Engineer: The target is a VapC family toxin from a Nitrospira type II toxin-antitoxin system: MTGLDTKVLVRYLVQDAPAKSKAATQLIEKQCSQENPGFLNHLVLCETLWILEGCYRQTKETLVKTIEHVLRVAQLRVEDPQLVWQALDDYRKSRADFADHLLSRMNGGHDCTTTVTFDRDAGKSPGFSLLQ

The starting binder is a nanobody: QVKLEESGGGLVQAGRSLRLSCAASEHISSLLAMGWFRQAPGKERESVAVIIIVLDEISYADSVKGRFTISRDNAKKTLYLQMNSLKPEDTAVYYCAALSRSSGGGWSWGQGTQVTVSS

Backbone model:
Amino acid sequence: MTGLDTKVLVRYLVQDAPAKSKAATQLIEKQCSQENPGFLNHLVLCETLWILEGCYRQTKETLVKTIEHVLRVAQLRVEDPQLVWQALDDYRKSRADFADHLLSRMNGGHDCTTTVTFDRDAGKSPGFSLLQ
Amino acid sequence: QVKLEESGGGLVQAGRSLRLSCAASEHISSLLAMGWFRQAPGKERESVAVIIIVLDEISYADSVKGRFTISRDNAKKTLYLQMNSLKPEDTAVYYCAALSRSSGGGWSWGQGTQVTVSS
């Protein structure tokens, strides 16, 4: 199983650097498999979305579709994919960032009854408590 | 979160050069991206030059390509914009901005520095 960093994932998704995007595609689609997948942790997913939104100006709708796509690629394995699906569903219903919802779901998996935040948008969501 | 402070703006004749500096409160290598944006009177803020640090890539607006150069000094936590062959159309408030994990993936902005290019 091969860990993939943010650069490799962004090159694969955006296809904006011909040589590096081709290399990322060959790695994921030809060298990775269901039996020997590329691994994506939660940090890489969050960084990828921040870059896609902040630097590539992708909309929330596109970001949601991107995570759904990543979760469905047979050659990729995502860390705790059930937490990622839950965070994605929370994200659809909220003004808070995907990373906030993933954080809350991860904390819930460690028996946290709430996640305390200063973020007003996150604090409106179930699983958070606003610290004023 | 990350604090940014611009300097180096001023009044300059067309065809001359200026160098803008931006001091960051965090190590630049820990940021996702940094860049320079500008806003002319009555216009929307626009991207001028951006380093996507995670990707080690630089992009420039078409209007500044070949004239402006973005660079950084990691040891000094400083971002630079070298602006050569300045034109009156470059007159704007220039903002340093950073995309960081500590701001939840949002852009943080400096206060801006005025650049005025006289004909």
């Amino acid at each position: 199983m091969t860990g993939l960093d943010t650069k490799v994932l962004v090159r694969y998704l955006v296809q904006d650097a011909p040589a590096k995007s081709k290399a990322a595609t060959q790695l994921i689609e030809k060298q990775c498999s269901q039996e020997n997948p590329g691994f994506l942790n939660h940090l890489v997913l969050c960084e990828t979305l921040w870059i896609l939104e902040g630097c590539y100006r992708q909309t929330k709708e596109t970001l949601v579709k991107t995570i759904e796509h990543v979760l469905r690629v047979a050659q990729l394995r995502v860390e705790d994919p059930q937490l990622v699906w839950q965070a994605l569903d929370d994200y659809r219903k909220s003004r808070a960032d995907f990373a906030d919802h993933l954080l809350s779901r991860m904390n819930g998996g460690h028996d946290c009854t709430t996640t305390v935040t200063f973020d007003r948008d996150a604090g409106k969501s179930p699983g958070f408590s606003l610290l004023q | 979160q990350v604090k940014l402070e611009e300097s180096g703006g001023g009044l300059v004749q067309a065809g001359r050069s200026l160098r803008l500096s931006c001091a960051a409160s965090e190590h630049i290598s820990s940021l996702l991206a940094m860049g320079w944006f500008r806003q002319a009177p009555g216009k929307e803020r626009e991207s001028v030059a951006v380093i996507i640090i995670v990707l080690d890539e630089i992009s420039y607006a078409d209007s500044v390509k070949g004239r402006f150069t973005i660079s950084r000094d990691n040891a000094k936590k400083t971002l630079y914009l070298q602006m050569n062959s300045l034109k009156p159309e470059d007159t704007a408030v220039y903002y340093c901005a950073a995309l960081s994990r500590s701001s939840g993936g949002g852009w943080s902005w400096g206060q801006g520095t005025q650049v005025t290019v006289s004909s």

Where do they meet?

Analyst: On a mostly helical site, where target W50, I51, G54 and C55 offer a largely nonpolar surface, with charged residues such as R11, E47, D97 and D100 around it. The binder engages through L32 in CDR1; I52, V54, L55 and E57 in CDR2; and L99, R101, G104 and W107 in CDR3. Numbering is sequential along each chain. Every structure and binding effect here is a computational prediction, not a measurement.

Engineer: Evaluate R101N with G105Y, both in CDR3: better binder, worse, or equivalent?

Analyst: A far worse binder, as predicted. Binder R101 forms a salt bridge with target E47 and lies against target W50, which G105 only grazes. Asparagine is shorter and uncharged, and tyrosine adds bulk, but the variant has no reliable placement, and either could be responsible.

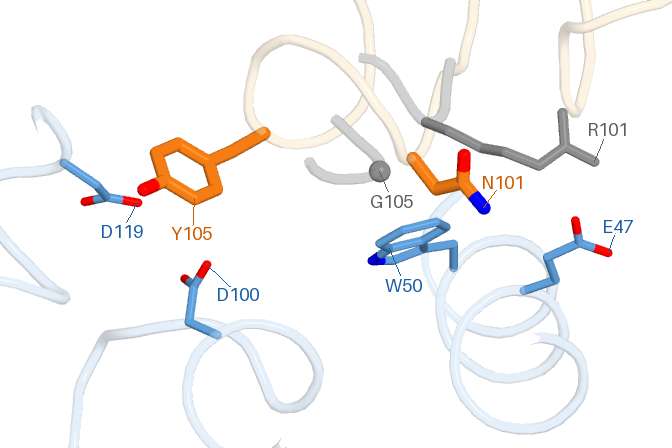
R101N and G105Y overlaid on the earlier pose, with old side chains gray, new ones orange, and target E47, W50, D100 and D119 blue. Each close-up shows one of several predicted models, with close polar atoms joined by dashes; some don't hold up in repeat predictions, and the text doesn't count them.

Engineer: Before I order L32V, does it hurt binding?

Analyst: Yes, predicted binding suffers badly. Leucine touches target E47 and W50, while valine touches W50 and I51. Binder L55 trades target Y56 for I51, and binder G104 loses its backbone hydrogen bond to W50. The shorter side chain may reseat the interface.

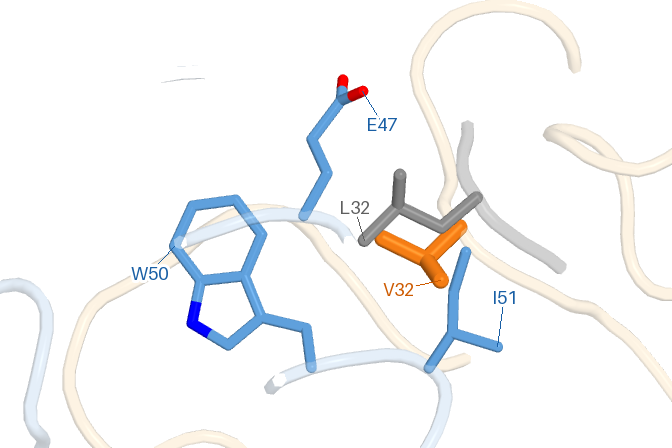
L32V beside target E47, W50 and I51.

Engineer: Give a verdict on E57W with G104R: tighter, looser, or the same?

Analyst: About the same in the model, so neither is kept. W57 rests against target R11 and A17 but gives up the R11 salt bridge. R104 exchanges the backbone bond to target W50 for contact with D97 and salt bridges to D119 and D121. Gains and losses may cancel.

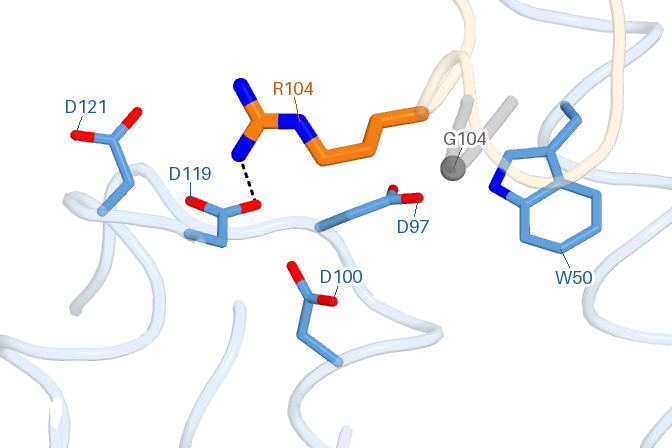
G104R with target W50, D97, D100, D119 and D121.

Engineer: Say what A33P with R101I does to the interaction.

Analyst: It is predicted to loosen greatly, leaving no dependable pose. Binder A33, in CDR1, only brushes target C55, but proline could strain the backbone. Isoleucine at 101 cannot replace the salt bridge to target E47.

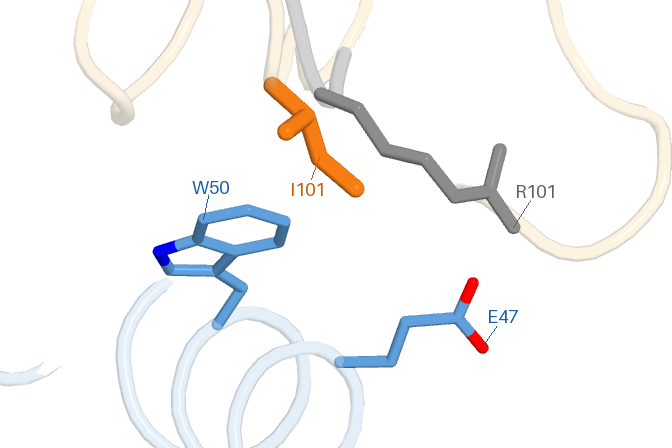
R101I overlaid on the earlier pose, near target E47 and W50.

Engineer: Is R101K with G105L better, worse, or equivalent?

Analyst: Far worse, by prediction. Lysine retains the positive charge that pairs with target E47, yet no clear binding mode emerges. Arginine's flat end may matter against target W50, or leucine may crowd that ring.

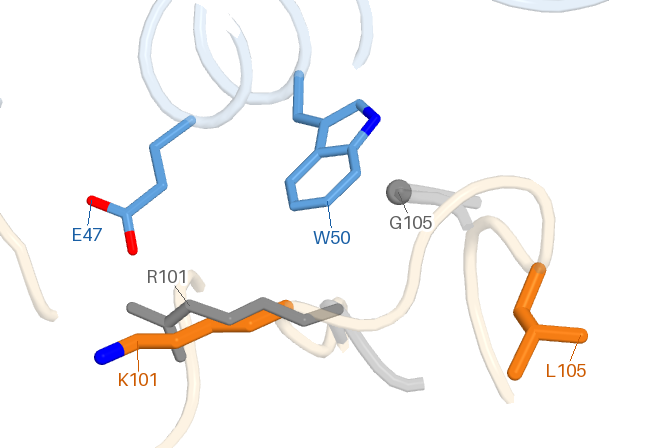
R101K and G105L beside target E47 and W50.

Engineer: Would I52M with W107H cost me any binding?

Analyst: Yes, a large loss is expected. Binder I52 sits against target C55, while W107 covers target G54 and hydrogen-bonds to its backbone. A flexible methionine and a smaller histidine might fit less snugly, though their positions are uncertain.

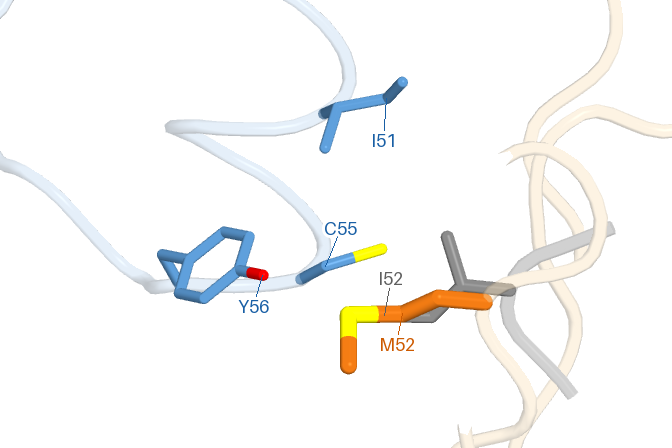
I52M near target I51, C55 and Y56.

Engineer: Tighter, looser, or the same for L55V with L99V?

Analyst: Much looser in the model, with no settled pose. Binder L55 contacts target K7, V10, R11 and Y56, and L99 meets target G54. Valine is still hydrophobic, so reach or shape probably matters at one or both positions.

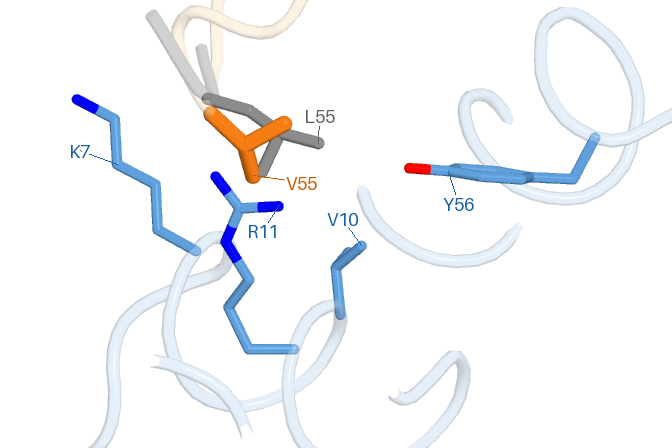
L55V among target K7, V10, R11 and Y56.

Engineer: What does G105M alone do to the interaction?

Analyst: It sharply weakens predicted binding. Glycine just skims target W50, and the methionine variant cannot be placed reliably. This single substitution suggests that a long nonpolar side chain is hard to accommodate here.

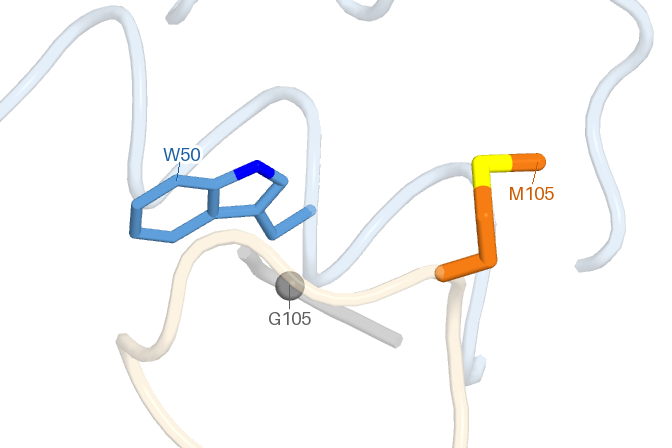
G105M overlaid on the earlier pose, beside target W50.

Engineer: Evaluate L32A with G105A.

Analyst: A far worse predicted binder, with no trustworthy pose. Alanine at 32 removes most of the side chain that meets target E47 and W50. That fits the L32V result, although the added methyl at 105 could contribute.

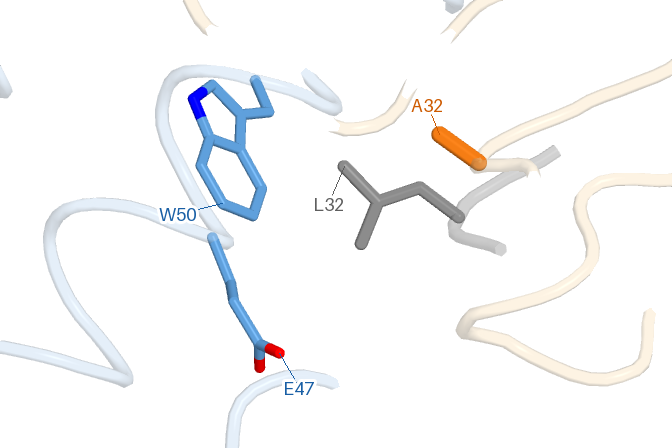
L32A with target E47 and W50.

Engineer: Before S102E with G105S goes on the order sheet, does it hurt?

Analyst: Yes, computed binding suffers. Binder S102, in CDR3, has no steady contact, and glutamate there only grazes target W50. S105 brushes target E53 and D97, while binder G104 loses its bond to W50. Added negative charge may suit this acidic area poorly, but the two effects are not separated.

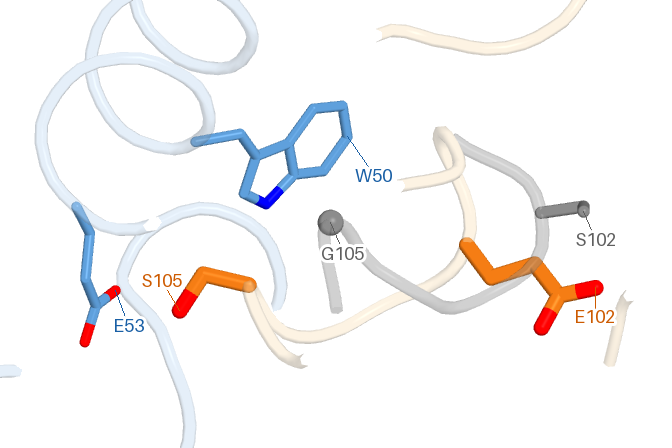
S102E and G105S near target W50 and E53.

Engineer: Your verdict on V54G with R101G?

Analyst: Far looser, as modelled, and without a credible pose. Glycine removes both the valine's packing against target T6 and I51 and the arginine's hold on target E47 and W50. It may also make both loops floppier.

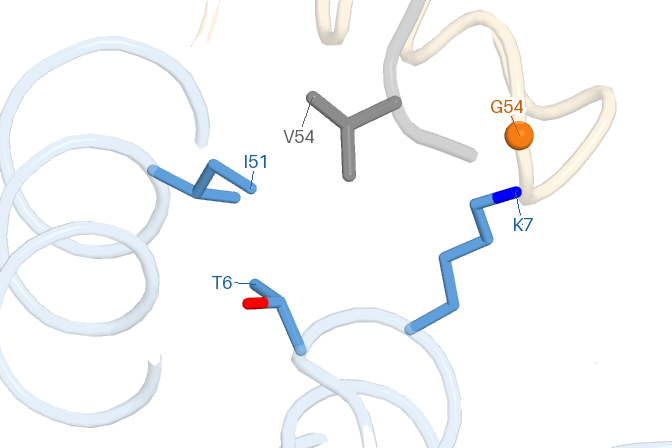
V54G beside target T6, K7 and I51.

Engineer: Say what L32R with G105V does.

Analyst: It greatly loosens the predicted interaction, so the start remains the best design so far. Arginine might seem a partner for target E47, but it replaces leucine's nonpolar contact with target W50, and valine adds bulk near that ring. The new contacts are unresolved.

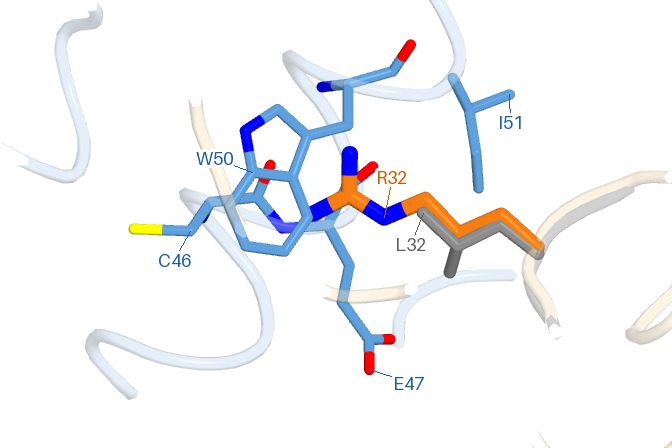
L32R overlaid on the earlier pose, with target C46, E47, W50 and I51.

Engineer: Evaluate L99M with R101Y: better, worse, or equivalent?

Analyst: A better predicted binder, and both substitutions carry forward. M99 keeps target G54 and also reaches W50. Y101 replaces the salt bridge to target E47 with a hydrogen bond and lies against E47 and W50. Binder I52 gains target I51 and binder W107 gains C55, while V54 loses its packing with I51 and L55 with R11. Broader packing around the central helix may explain the gain, which belongs to the pair.

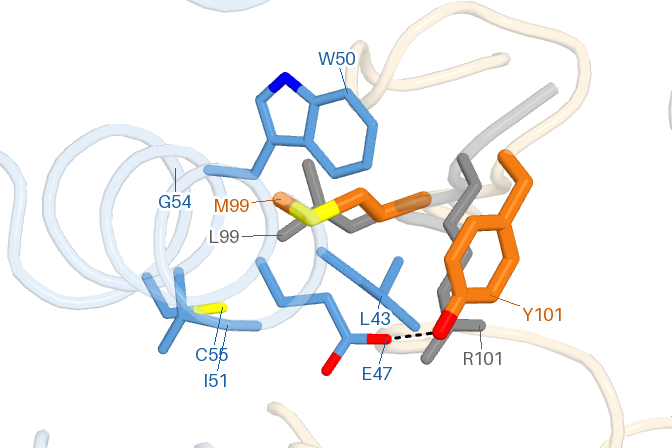
L99M and R101Y with target E47, W50, I51, G54 and C55.

Engineer: If I order G105S on that design, does binding suffer?

Analyst: No, it is predicted to help, giving the best design so far. Where glycine hardly meets target W50, serine nestles against W50 and E53 and hydrogen-bonds to E53. Binder M99 gains target C55, though L32 loses target E47 and G104 its bond to W50. The small hydroxyl seems to repay those losses. Its earlier poor showing could reflect S102E or the different residues at 99 and 101.

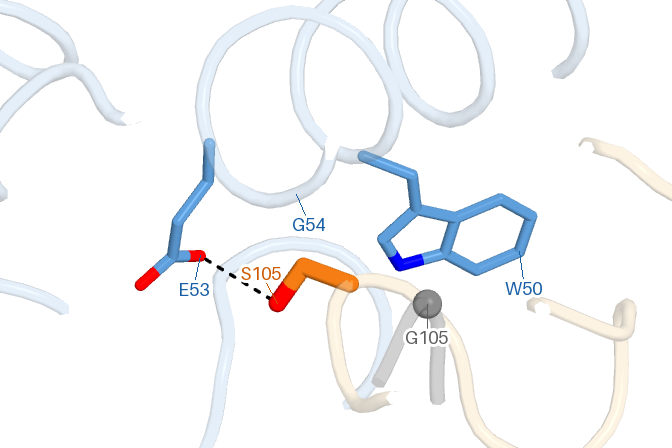
G105S by target W50, E53 and G54, with the old binder overlaid on the new pose.

Engineer: Give a verdict on L32I with G104V.

Analyst: Much looser by prediction, with no stable placement. Binder L32 leans on target W50, and G104 lightly touches W50 and D97. Both replacements branch close to the backbone, which could disturb packing or loop shape.

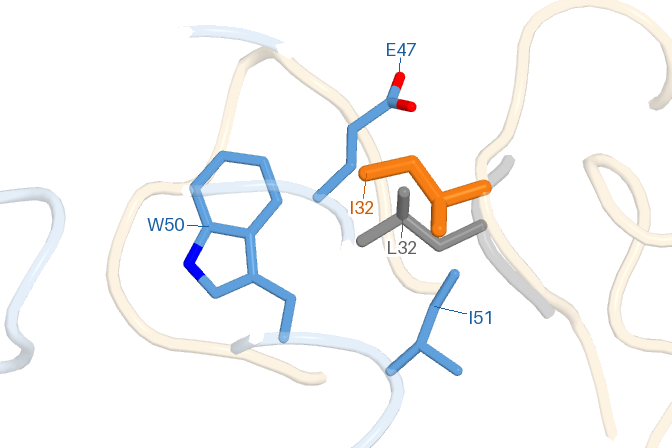
L32I near target E47, W50 and I51.

Engineer: What does Y101F with G104S do to the interaction?

Analyst: It loosens it severely in the model, leaving the pose uncertain. Phenylalanine keeps the ring but lacks the hydroxyl that bonds to target E47. That is a plausible cause, though serine near target W50 and D97 could also alter the loop.

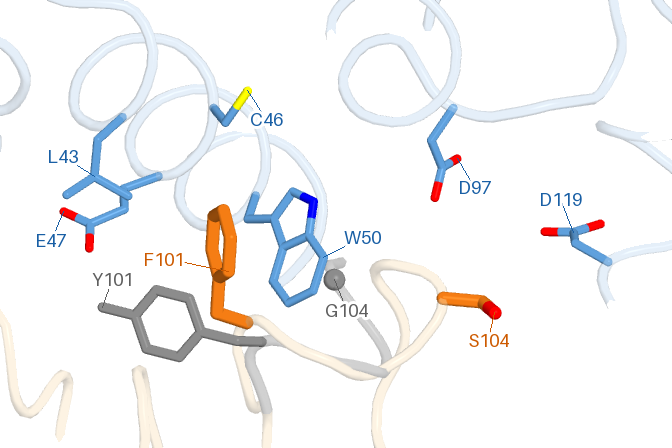
Y101F and G104S with target E47, W50, D97 and D119.

Engineer: Is E57W with M99Y better, worse, or equivalent?

Analyst: Far worse, as computed, with no convincing pose. Tryptophan forfeits the salt bridge to target R11, and tyrosine puts a rigid ring where methionine fits against target W50, G54 and C55. E57W appears in an earlier neutral pair, which casts suspicion on M99Y without isolating it.

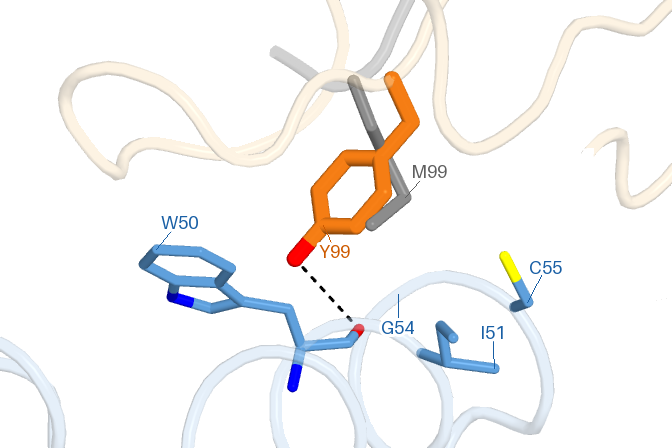
M99Y beside target W50, I51, G54 and C55.

Engineer: Before I order G104R with G106Y, does it hurt binding?

Analyst: No, predicted binding improves, and both are kept. Where glycine makes only glancing contact, R104 lies against target W50 and forms salt bridges with D97 and D100. Position 106, also in CDR3, has no steady contact before or after. Charge pairing is the likelier explanation, though tyrosine could act through loop shape.

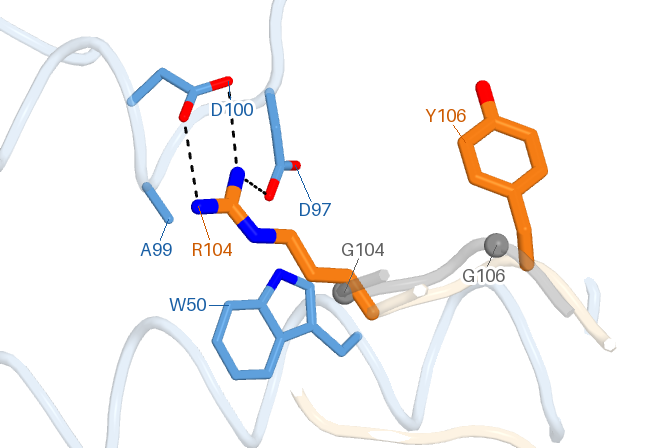
G104R and G106Y with target W50, D97, A99 and D100.

Engineer: Which design is best overall?

Analyst: The one carrying L99M, R101Y, G104R, G105S and G106Y, which has a confidently modelled interface and is predicted to bind far better than the start: QVKLEESGGGLVQAGRSLRLSCAASEHISSLLAMGWFRQAPGKERESVAVIIIVLDEISYADSVKGRFTISRDNAKKTLYLQMNSLKPEDTAVYYCAAMSYSSRSYWSWGQGTQVTVSS

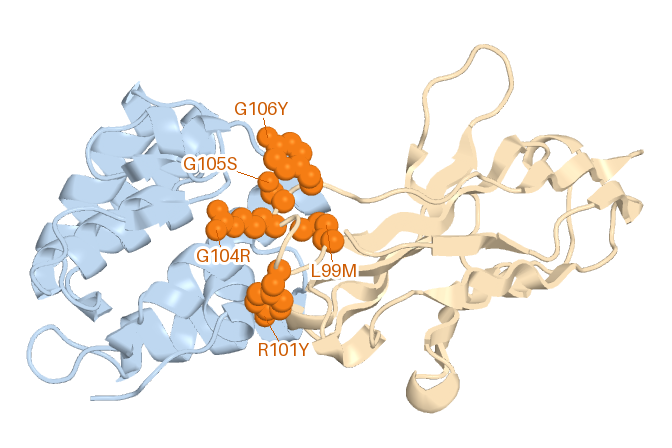
The final complex, with the target pale blue, the binder pale orange and the substituted side chains as orange spheres.

Engineer: What does this target want from a binder?

Analyst: The predictions favor close packing around target W50, with polar partners for the nearby acids. That means leucine at binder 32, tyrosine at 101 for target E47, a small serine at 105 for target E53, and arginine at 104 for target D97 and D100. Flexible M99 and aromatic W107 cover target G54. In CDR2, aliphatic I52, V54 and L55 spread across target T6, K7, V10, I51, C55 and Y56, while acidic E57 pairs with target R11.

They disfavor valine at binder 32 and methionine at 105 most clearly. Paired substitutions also caution against other replacements of L32, other nonpolar or bulky residues at 105, shortening V54 or L55, putting a ring at 99 and removing the hydroxyl of Y101.